# Mutating a nanobody against a bacterial amino acid-binding protein

The starting design is a 112-residue nanobody that sits against a patch of helix, loop and strand on its target, a bacterial amino acid-binding protein.

Target: MYDIHVMLPDNPGSLGQFGLLMGRAGVSLEGGGMFTAGGAGHAHFLVENGARAAQAAEQAGLTVVAVREVLVRRLKQEVPGQLGAICSALGDASVNIIILYSDHANQLILVTDDIDKASTVTAEWQ

Starting nanobody: EVQLVESGGGLVQAGGSLRLSCVASGITIKDDLMAWYRQPPGNERDWVATIWGDMIRSADSVKGRFTVSRDNAKNTLYLQMNSLEPEDTATYYCWDFLNDIWGQGTLVTVSS

In silico complex, binder last:
């Protein structure tokens, strides 16, 4: 599973057009979101085939910032502070979180600067 | 009826310039992902440039020579082509992604 980071214009319909573009390429968006900063939309979406997602976006002339492998973890339901605990474990190991969101199955999705170290540090949340 | 109509093509010598226009009717294009493509004789259609809001991107082969722009008041997309080369000879098409429509194309011929 991969995170695709794309730049979208901060205009009506931009996310809708991106979603249709991915759908026409046979790419399903399995989670993520968009945040507006500096007059632009920073979109991060979970995809199964990162290379195909990037190719489809680039062929239409979009800016693909990155495609990154994700770490998938599962927080225990009904236990408060689990997100704080896993993120603190990463921080204690000097692993930086680039992006964090949930997928459609309530799995925690992490993009970090060191996926191998993040995987070891967070093994108890598998 | 929804239409895109390209114009401004013609015969030009290498090193010359042309400006292509794409006039949209029946739709408003200001927020649409719009692109120029070109089809060289006997070849497949190639991406040239995209404009989407304030975001602009061009193919490496035309970067620095071609400039895409949009005039929302005229509902018109432009392609300014400078320093034309014989390899730029093609039929140029505009495309609106959201409505999935293409223009008829305008022929650009660059002679050496």
């Amino acid at each position: 599973m991969y995170d695709i980071h794309v730049m979208l214009p901060d205009n009506p319909g931009s996310l809708g057009q991106f979603g249709l573009l991915m759908g026409r390429a046979g790419v399903s968006l399995e989670g993520g979101g968009m945040f507006t900063a500096g007059g632009a939309g920073h979109a991060h979406f979970l995809v199964e085939n990162g290379a195909r997602a990037a190719q489809a976006a680039e062929q239409a002339g979009l800016t693909v910032v990155a495609v990154r492998e994700v770490l998938v973890r599962r927080l225990k339901q009904e236990v408060p502070g689990q997100l704080g605990a896993i993120c603190s474990a990463l921080g204690d190991a000097s692993v930086n979180i680039i992006i964090l969101y949930s997928d459609h199955a309530n799995q925690l999705i992490l993009v970090t600067d060191d996926i191998d170290k993040a995987s070891t540090v967070t093994a108890e949340w598998q | 009826e929804v239409q895109l109509v390209e114009s401004g093509g013609g015969l030009v010598q290498a090193g010359g310039s042309l400006r292509l226009s794409c006039v949209a009717s029946g739709i408003t294009i200001k927020d649409d992902l719009m692109a120029w493509y070109r089809q060289p004789p006997g070849n497949e259609r190639d991406w040239v440039a995209t404009i989407w809001g304030d975001m602009i991107r061009s193919a490496d082969s035309v970067k620095g020579r071609f400039t895409v722009s949009r005039d929302n008041a005229k509902n018109t997309l432009y392609l300014q082509m400078n320093s034309l080369e014989p390899e730029d000879t093609a039929t140029y098409y505009c495309w609106d992604f959201l409505n999935d429509i293409w223009g008829q194309g305008t022929l650009v011929t660059v002679s050496s």

All structures and binding outcomes here are predictions, with no laboratory measurement behind them. Numbering runs sequentially along each chain, not by an antibody scheme.

The nanobody's CDR1 and CDR3 meet the target helix carrying Q17, L20, L21 and R24. CDR2 covers target M7 to P9 and, with framework residues Y37 and W47, the stretch from Q59 to L62. Mutations are always in the nanobody, and each mutant is compared with the baseline, the best design so far.

## T50E and R57N

In CDR2, T50 hydrogen-bonds to the backbone of target A60 and R57 to that of L62. Both lie against target G61. The mutant ranks far worse, and the model cannot place it reliably. Glutamate may put a charge where there is little water, while asparagine lacks arginine's reach.

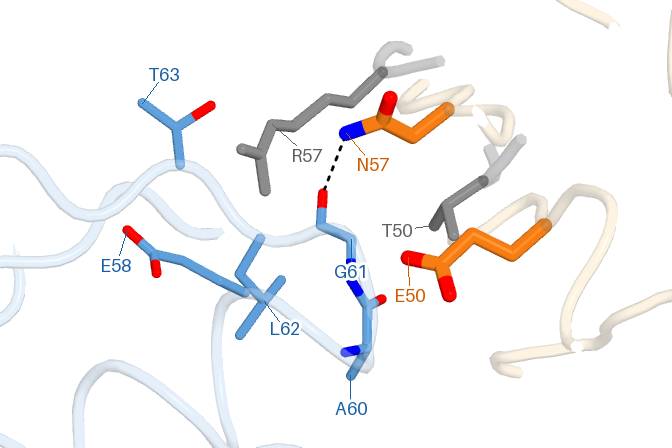
T50E and R57N near target A60, G61 and L62, with old side chains gray, new ones orange and target residues blue. Only one of the repeated predictions is pictured each time, with dashes for its possible hydrogen bonds; the discussion ignores those that don't recur across predictions.

## T50E and R57Y

The same two backbone-binding residues change, this time with an aromatic ring at 57. By the model, binding is far less likely, and the pose is uncertain. The shared glutamate is a suspect, although both mutants also lose the arginine.

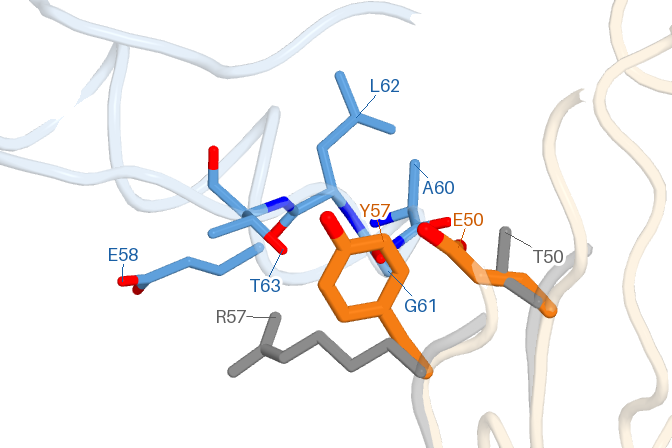
T50E and R57Y overlaid on the baseline pose, near target A60, G61 and L62.

## D54S, M55Y and R57K

D54 has no stable contact, M55 rests on target M7, L8 and P9, and R57 holds the target's L62 backbone. The modelled interaction gets weaker. S54 only grazes the target. Y55 touches target P9 and L62 and hydrogen-bonds to G61 and T63, but leaves M7 and L8, and the shorter K57 loses arginine's bond. The new bonds may not repay those losses.

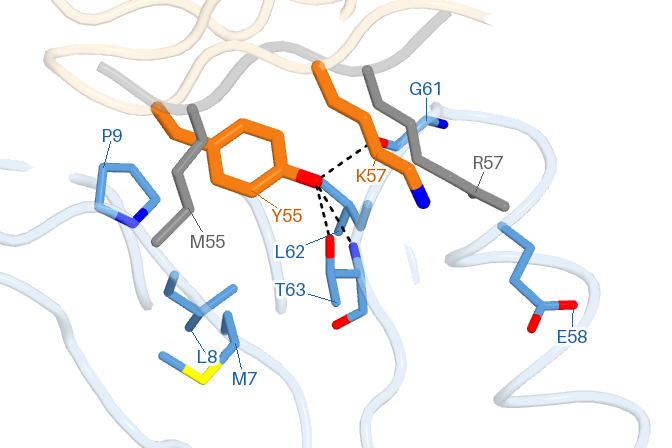
M55Y and R57K among target M7, L8, P9, G61 and T63.

## D31N, M55Y and R57K

The same CDR2 pair accompanies a mutation of D31 in CDR1, whose backbone bonds to target Q17. This is a poorer predicted binder. N31 keeps that bond, and Y55 and K57 sit as in the previous mutant. Elsewhere, nanobody L33 leaves target L62 and nanobody L98 leaves Q17, suggesting a looser fit.

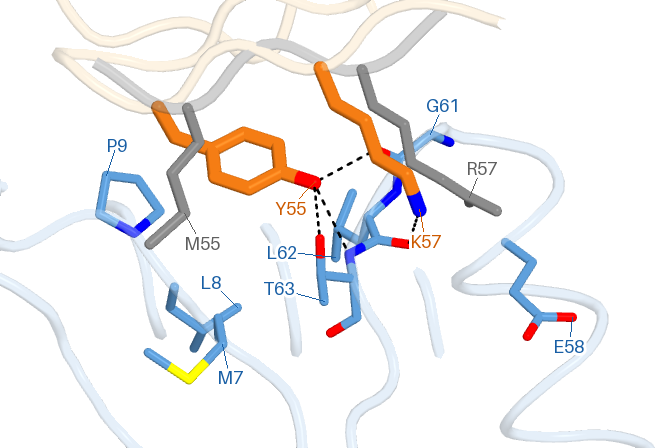
M55Y and R57K beside target P9, G61, L62 and T63.

## L33I, T50N and G53A

L33 touches target L62 and bonds to Q17 through its backbone, T50 holds target A60, and G53 brushes P9 and N11. The mutant ranks far worse, with no dependable pose. Each mutation alters shape close to the backbone, which a snug interface may not accommodate.

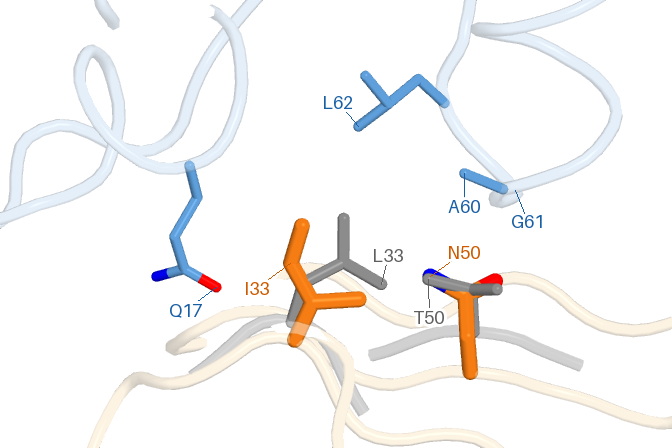
L33I and T50N near target Q17, A60, G61 and L62.

## D32H, L33A and M55Q

D32 only skims target Q17, while L33 covers target L62 and M55 covers M7 to P9. The model finds binding far less likely and settles on no clear pose. Shrinking one nonpolar side chain and making another polar plausibly removes too much hydrophobic contact.

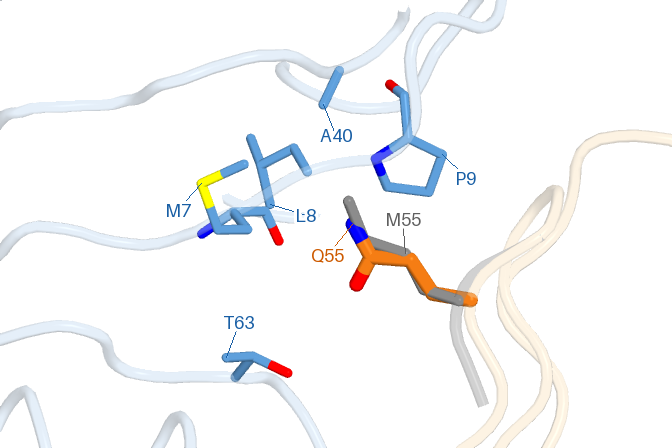
M55Q beside target M7, L8 and P9.

## D32G, L33M and T50S

D32 sits at the edge of target Q17, L33 against L62, and T50 on A60 and G61. Predicted binding is weaker. M33 moves to target A60, S50 bonds to the Q59 backbone instead, and the nanobody's D31 and Y37 lose their hydrogen bonds. The interface seems to slide, perhaps because leucine and threonine held it in register.

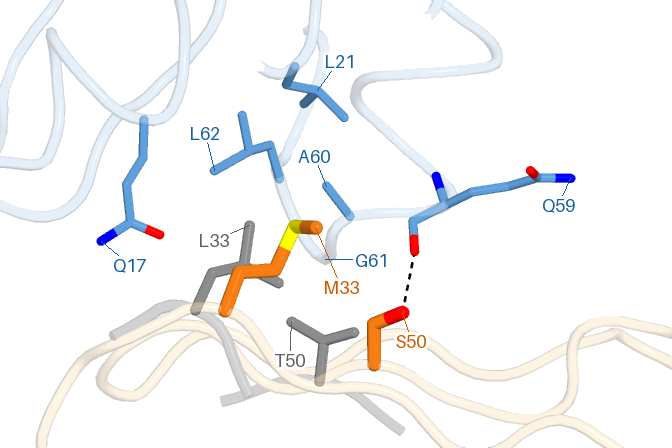
L33M and T50S near target Q17, Q59, A60 and L62.

## D31E, L33W and L98P

D31 and L33 both make backbone bonds to target Q17, and L98 in CDR3 leans on it. This mutant ranks worse. W33 spreads across target Q17, L21, A60 and L62, but E31 disengages, P98 makes only glancing contact, and nanobody T50 loses A60 and G61. The bulky tryptophan may prop the surfaces apart.

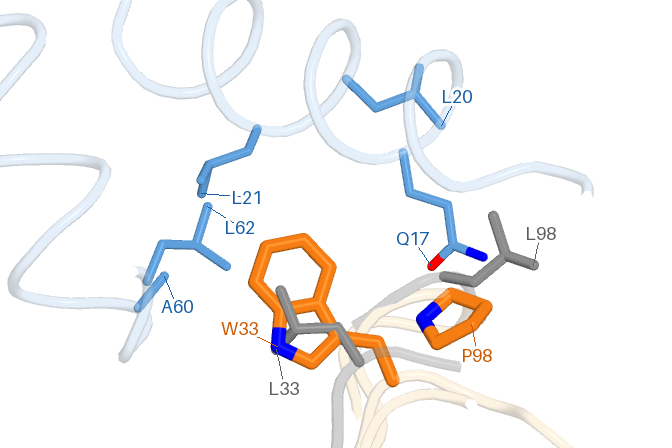
L33W and L98P with target Q17, L21, A60 and L62.

## T50S and L98F

T50 bonds to the target's A60 backbone, and L98 touches Q17. The result is a far poorer predicted binder that the model cannot position with confidence. Losing threonine's methyl group or adding a ring beside the target helix could each be responsible.

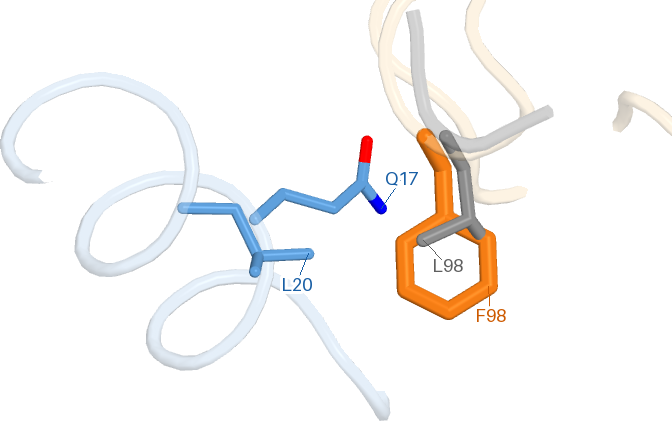
L98F beside target Q17 and L20.

## M55S, F97S and D100W

M55 covers target M7 to P9, F97 lies across Q17, L20, L21 and R24, and D100 just reaches R24. Binding becomes far less likely in the model, with no trustworthy pose. The serines probably strip nonpolar contact from both CDR2 and CDR3.

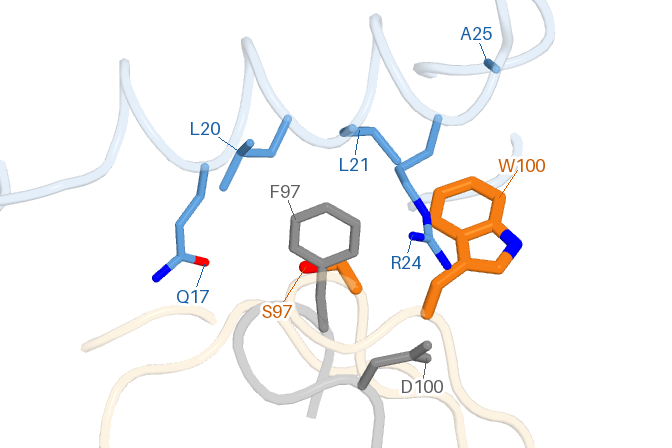
F97S and D100W near target Q17, L20, L21 and R24.

## L33I and T50P

L33 rests against target L62, and T50 bonds to A60. The mutant ranks far worse, and its placement is uncertain. Proline has no hydroxyl for that bond and may distort the nanobody's strand, though isoleucine could share the blame.

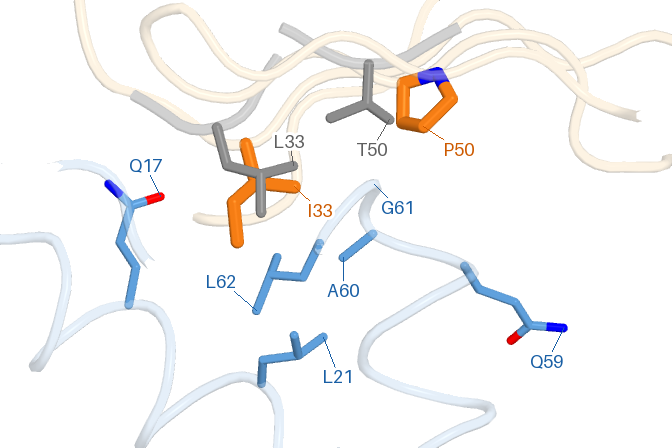
L33I and T50P near target Q17, A60, G61 and L62.

## W52I, M55Y and R57M

W52 spans target L8, P9, S14, Q17, F18 and L62, with M55 on M7 to P9 and R57 bonded to L62. Predicted binding is far weaker, and no reliable pose emerges. Methionine cannot replace arginine's bond, and branched isoleucine may fit poorly where the flat ring lay.

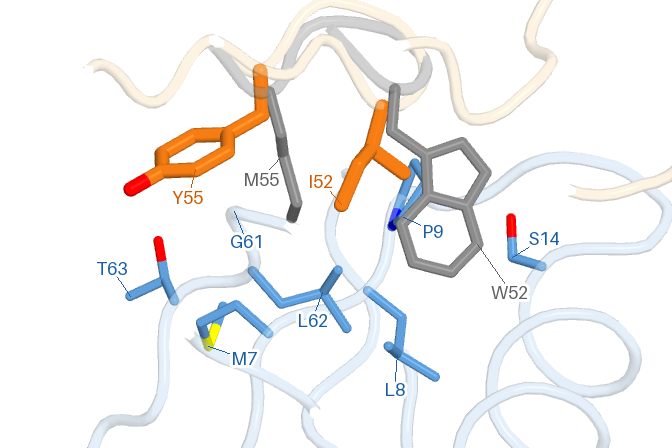
W52I and M55Y overlaid on the baseline pose, near target L8, P9, S14 and L62.

## M55Y, R57K and F97L

M55 on target M7 to P9 and R57 on L62 change together with F97, which lies along the target helix. The mutant is a far better predicted binder and becomes the baseline.

Y55 again bonds to target G61 and T63, and K57 makes only light contact. L97 gives up target L20 but keeps Q17, L21 and its backbone bond to R24, while nanobody D100 settles against R24. The CDR2 pair ranked worse with other partners, so F97L is the likeliest contributor, though it is never tried alone. The smaller leucine may let CDR3 seat more comfortably.

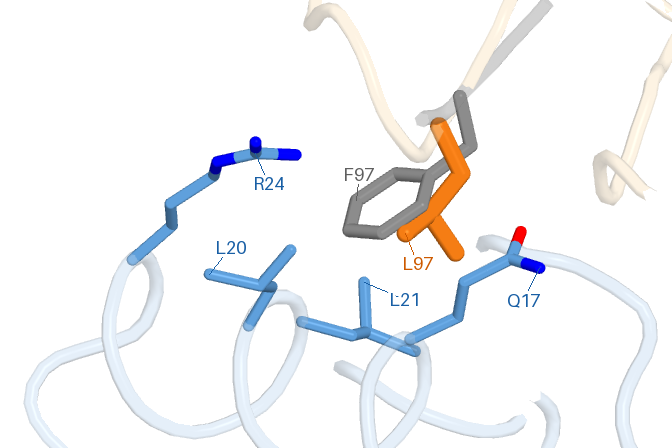
F97L against target Q17, L20, L21 and R24.

## D32N, W52M and L98K

In the new baseline, D32 grazes target Q17, W52 covers L8, P9, S14, Q17 and L62, and L98 touches Q17 with a backbone bond to R24. The ranking is about the same, so the baseline stays. N32 and K98 preserve their contacts, while M52 keeps only target P9 and S14. The contacts do not explain why that loss costs so little.

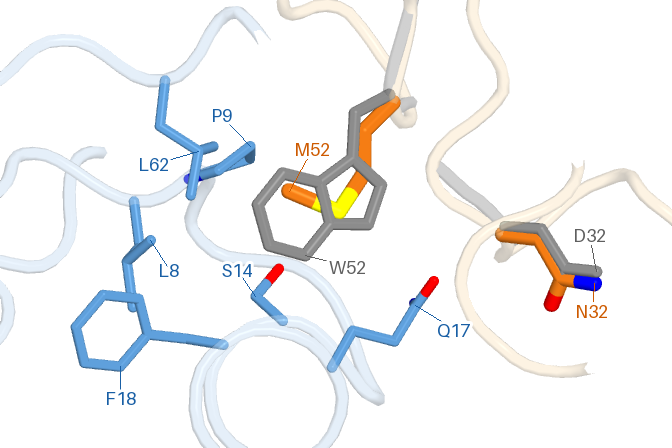
W52M and D32N near target P9, S14, Q17 and L62.

## Y55R, L98F and N99R

Y55 touches target P9 and bonds to G61 and T63, L98 meets Q17 and R24, and N99 brushes R24. The modelled interaction weakens. R55 keeps only P9, F98 adds target L20, and R99 has no lasting contact. Arginine may suit neither the nonpolar patch by P9 nor the neighbourhood of the positively charged R24.

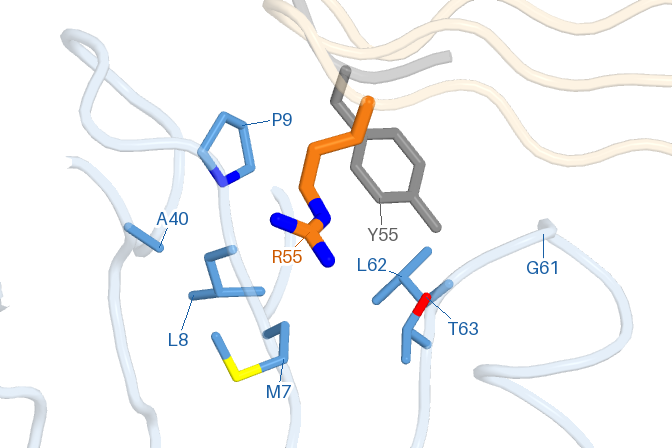
Y55R near target M7, P9, G61 and T63.

## D32E, G53R and L98G

D32 lightly contacts target Q17, G53 lightly contacts N11, and L98 meets Q17 and R24. By the model, this mutant is far less likely to bind, and its pose is unresolved. Arginine may crowd the space glycine left free, and G98 may make CDR3 too flexible.

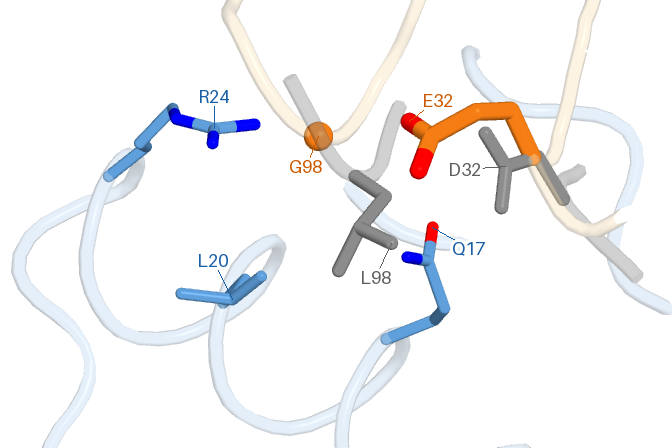
L98G and D32E near target Q17, L20 and R24.

## Y55F and L98P

Y55 hydrogen-bonds to target G61 and T63, while L98 lies on Q17 and bonds to R24 through its backbone. The mutant is predicted to bind more tightly, and both mutations are kept.

Lacking the hydroxyl, F55 returns to target M7, L8 and P9. Nanobody K57 gains a bond to the L62 backbone, W52 gains one to Q17, and T50 regains G61. P98 retains leucine's contacts. The ring plausibly suits the nonpolar patch and proline may stiffen CDR3, but their effects cannot be separated, and L98P earlier appeared in a mutant that ranked worse.

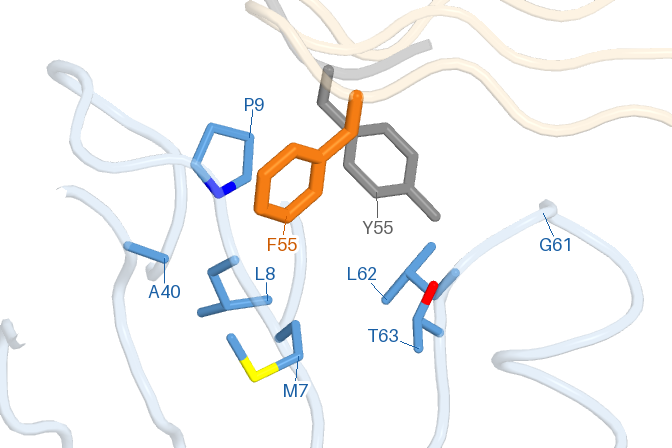
Y55F beside target M7, L8, P9, G61 and T63.

## The best design and what the target favors

That last mutant is the best overall. It carries M55F, R57K, F97L and L98P relative to the start, ranks far better than it, and has a confidently predicted interface.

Final nanobody: EVQLVESGGGLVQAGGSLRLSCVASGITIKDDLMAWYRQPPGNERDWVATIWGDFIKSADSVKGRFTVSRDNAKNTLYLQMNSLEPEDTATYYCWDLPNDIWGQGTLVTVSS

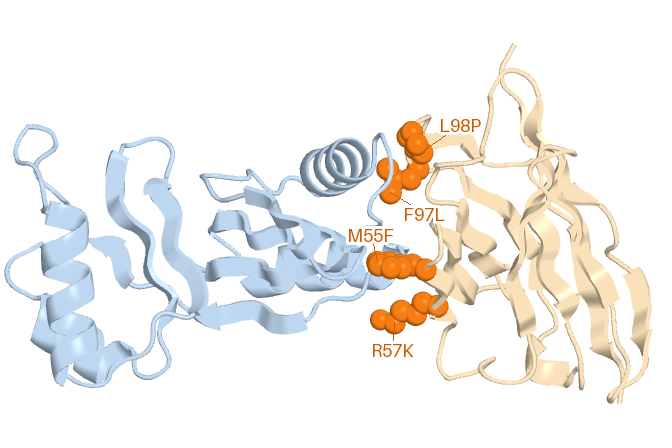
The final complex, with the target pale blue, the nanobody pale orange and the side chains that differ from the start as orange spheres.

The predictions favor hydrogen bonds to the target's exposed backbone: from nanobody Y37 to Q59, T50 to A60, and lysine or arginine at 57 to L62, with W47 lying alongside. They favor a nonpolar side chain at 55 over target M7 to P9, phenylalanine in the best design, although tyrosine can work by bonding to G61 and T63. W52 covers a broad area, yet methionine is tolerated there in one combination.

Along the target helix, the model favors leucine at 97 against Q17 and L21, with backbone bonds from nanobody 31 and 33 to Q17 and from 97 and 98 to R24. Position 98 can accept leucine, proline or lysine.

The predictions argue against replacing T50, L33 or G53, against serine, glutamine or arginine at 55, and against serine at 97 or phenylalanine or glycine at 98. Every mutant with one of these changes ranks worse, though always alongside other mutations, so each warning is an inference.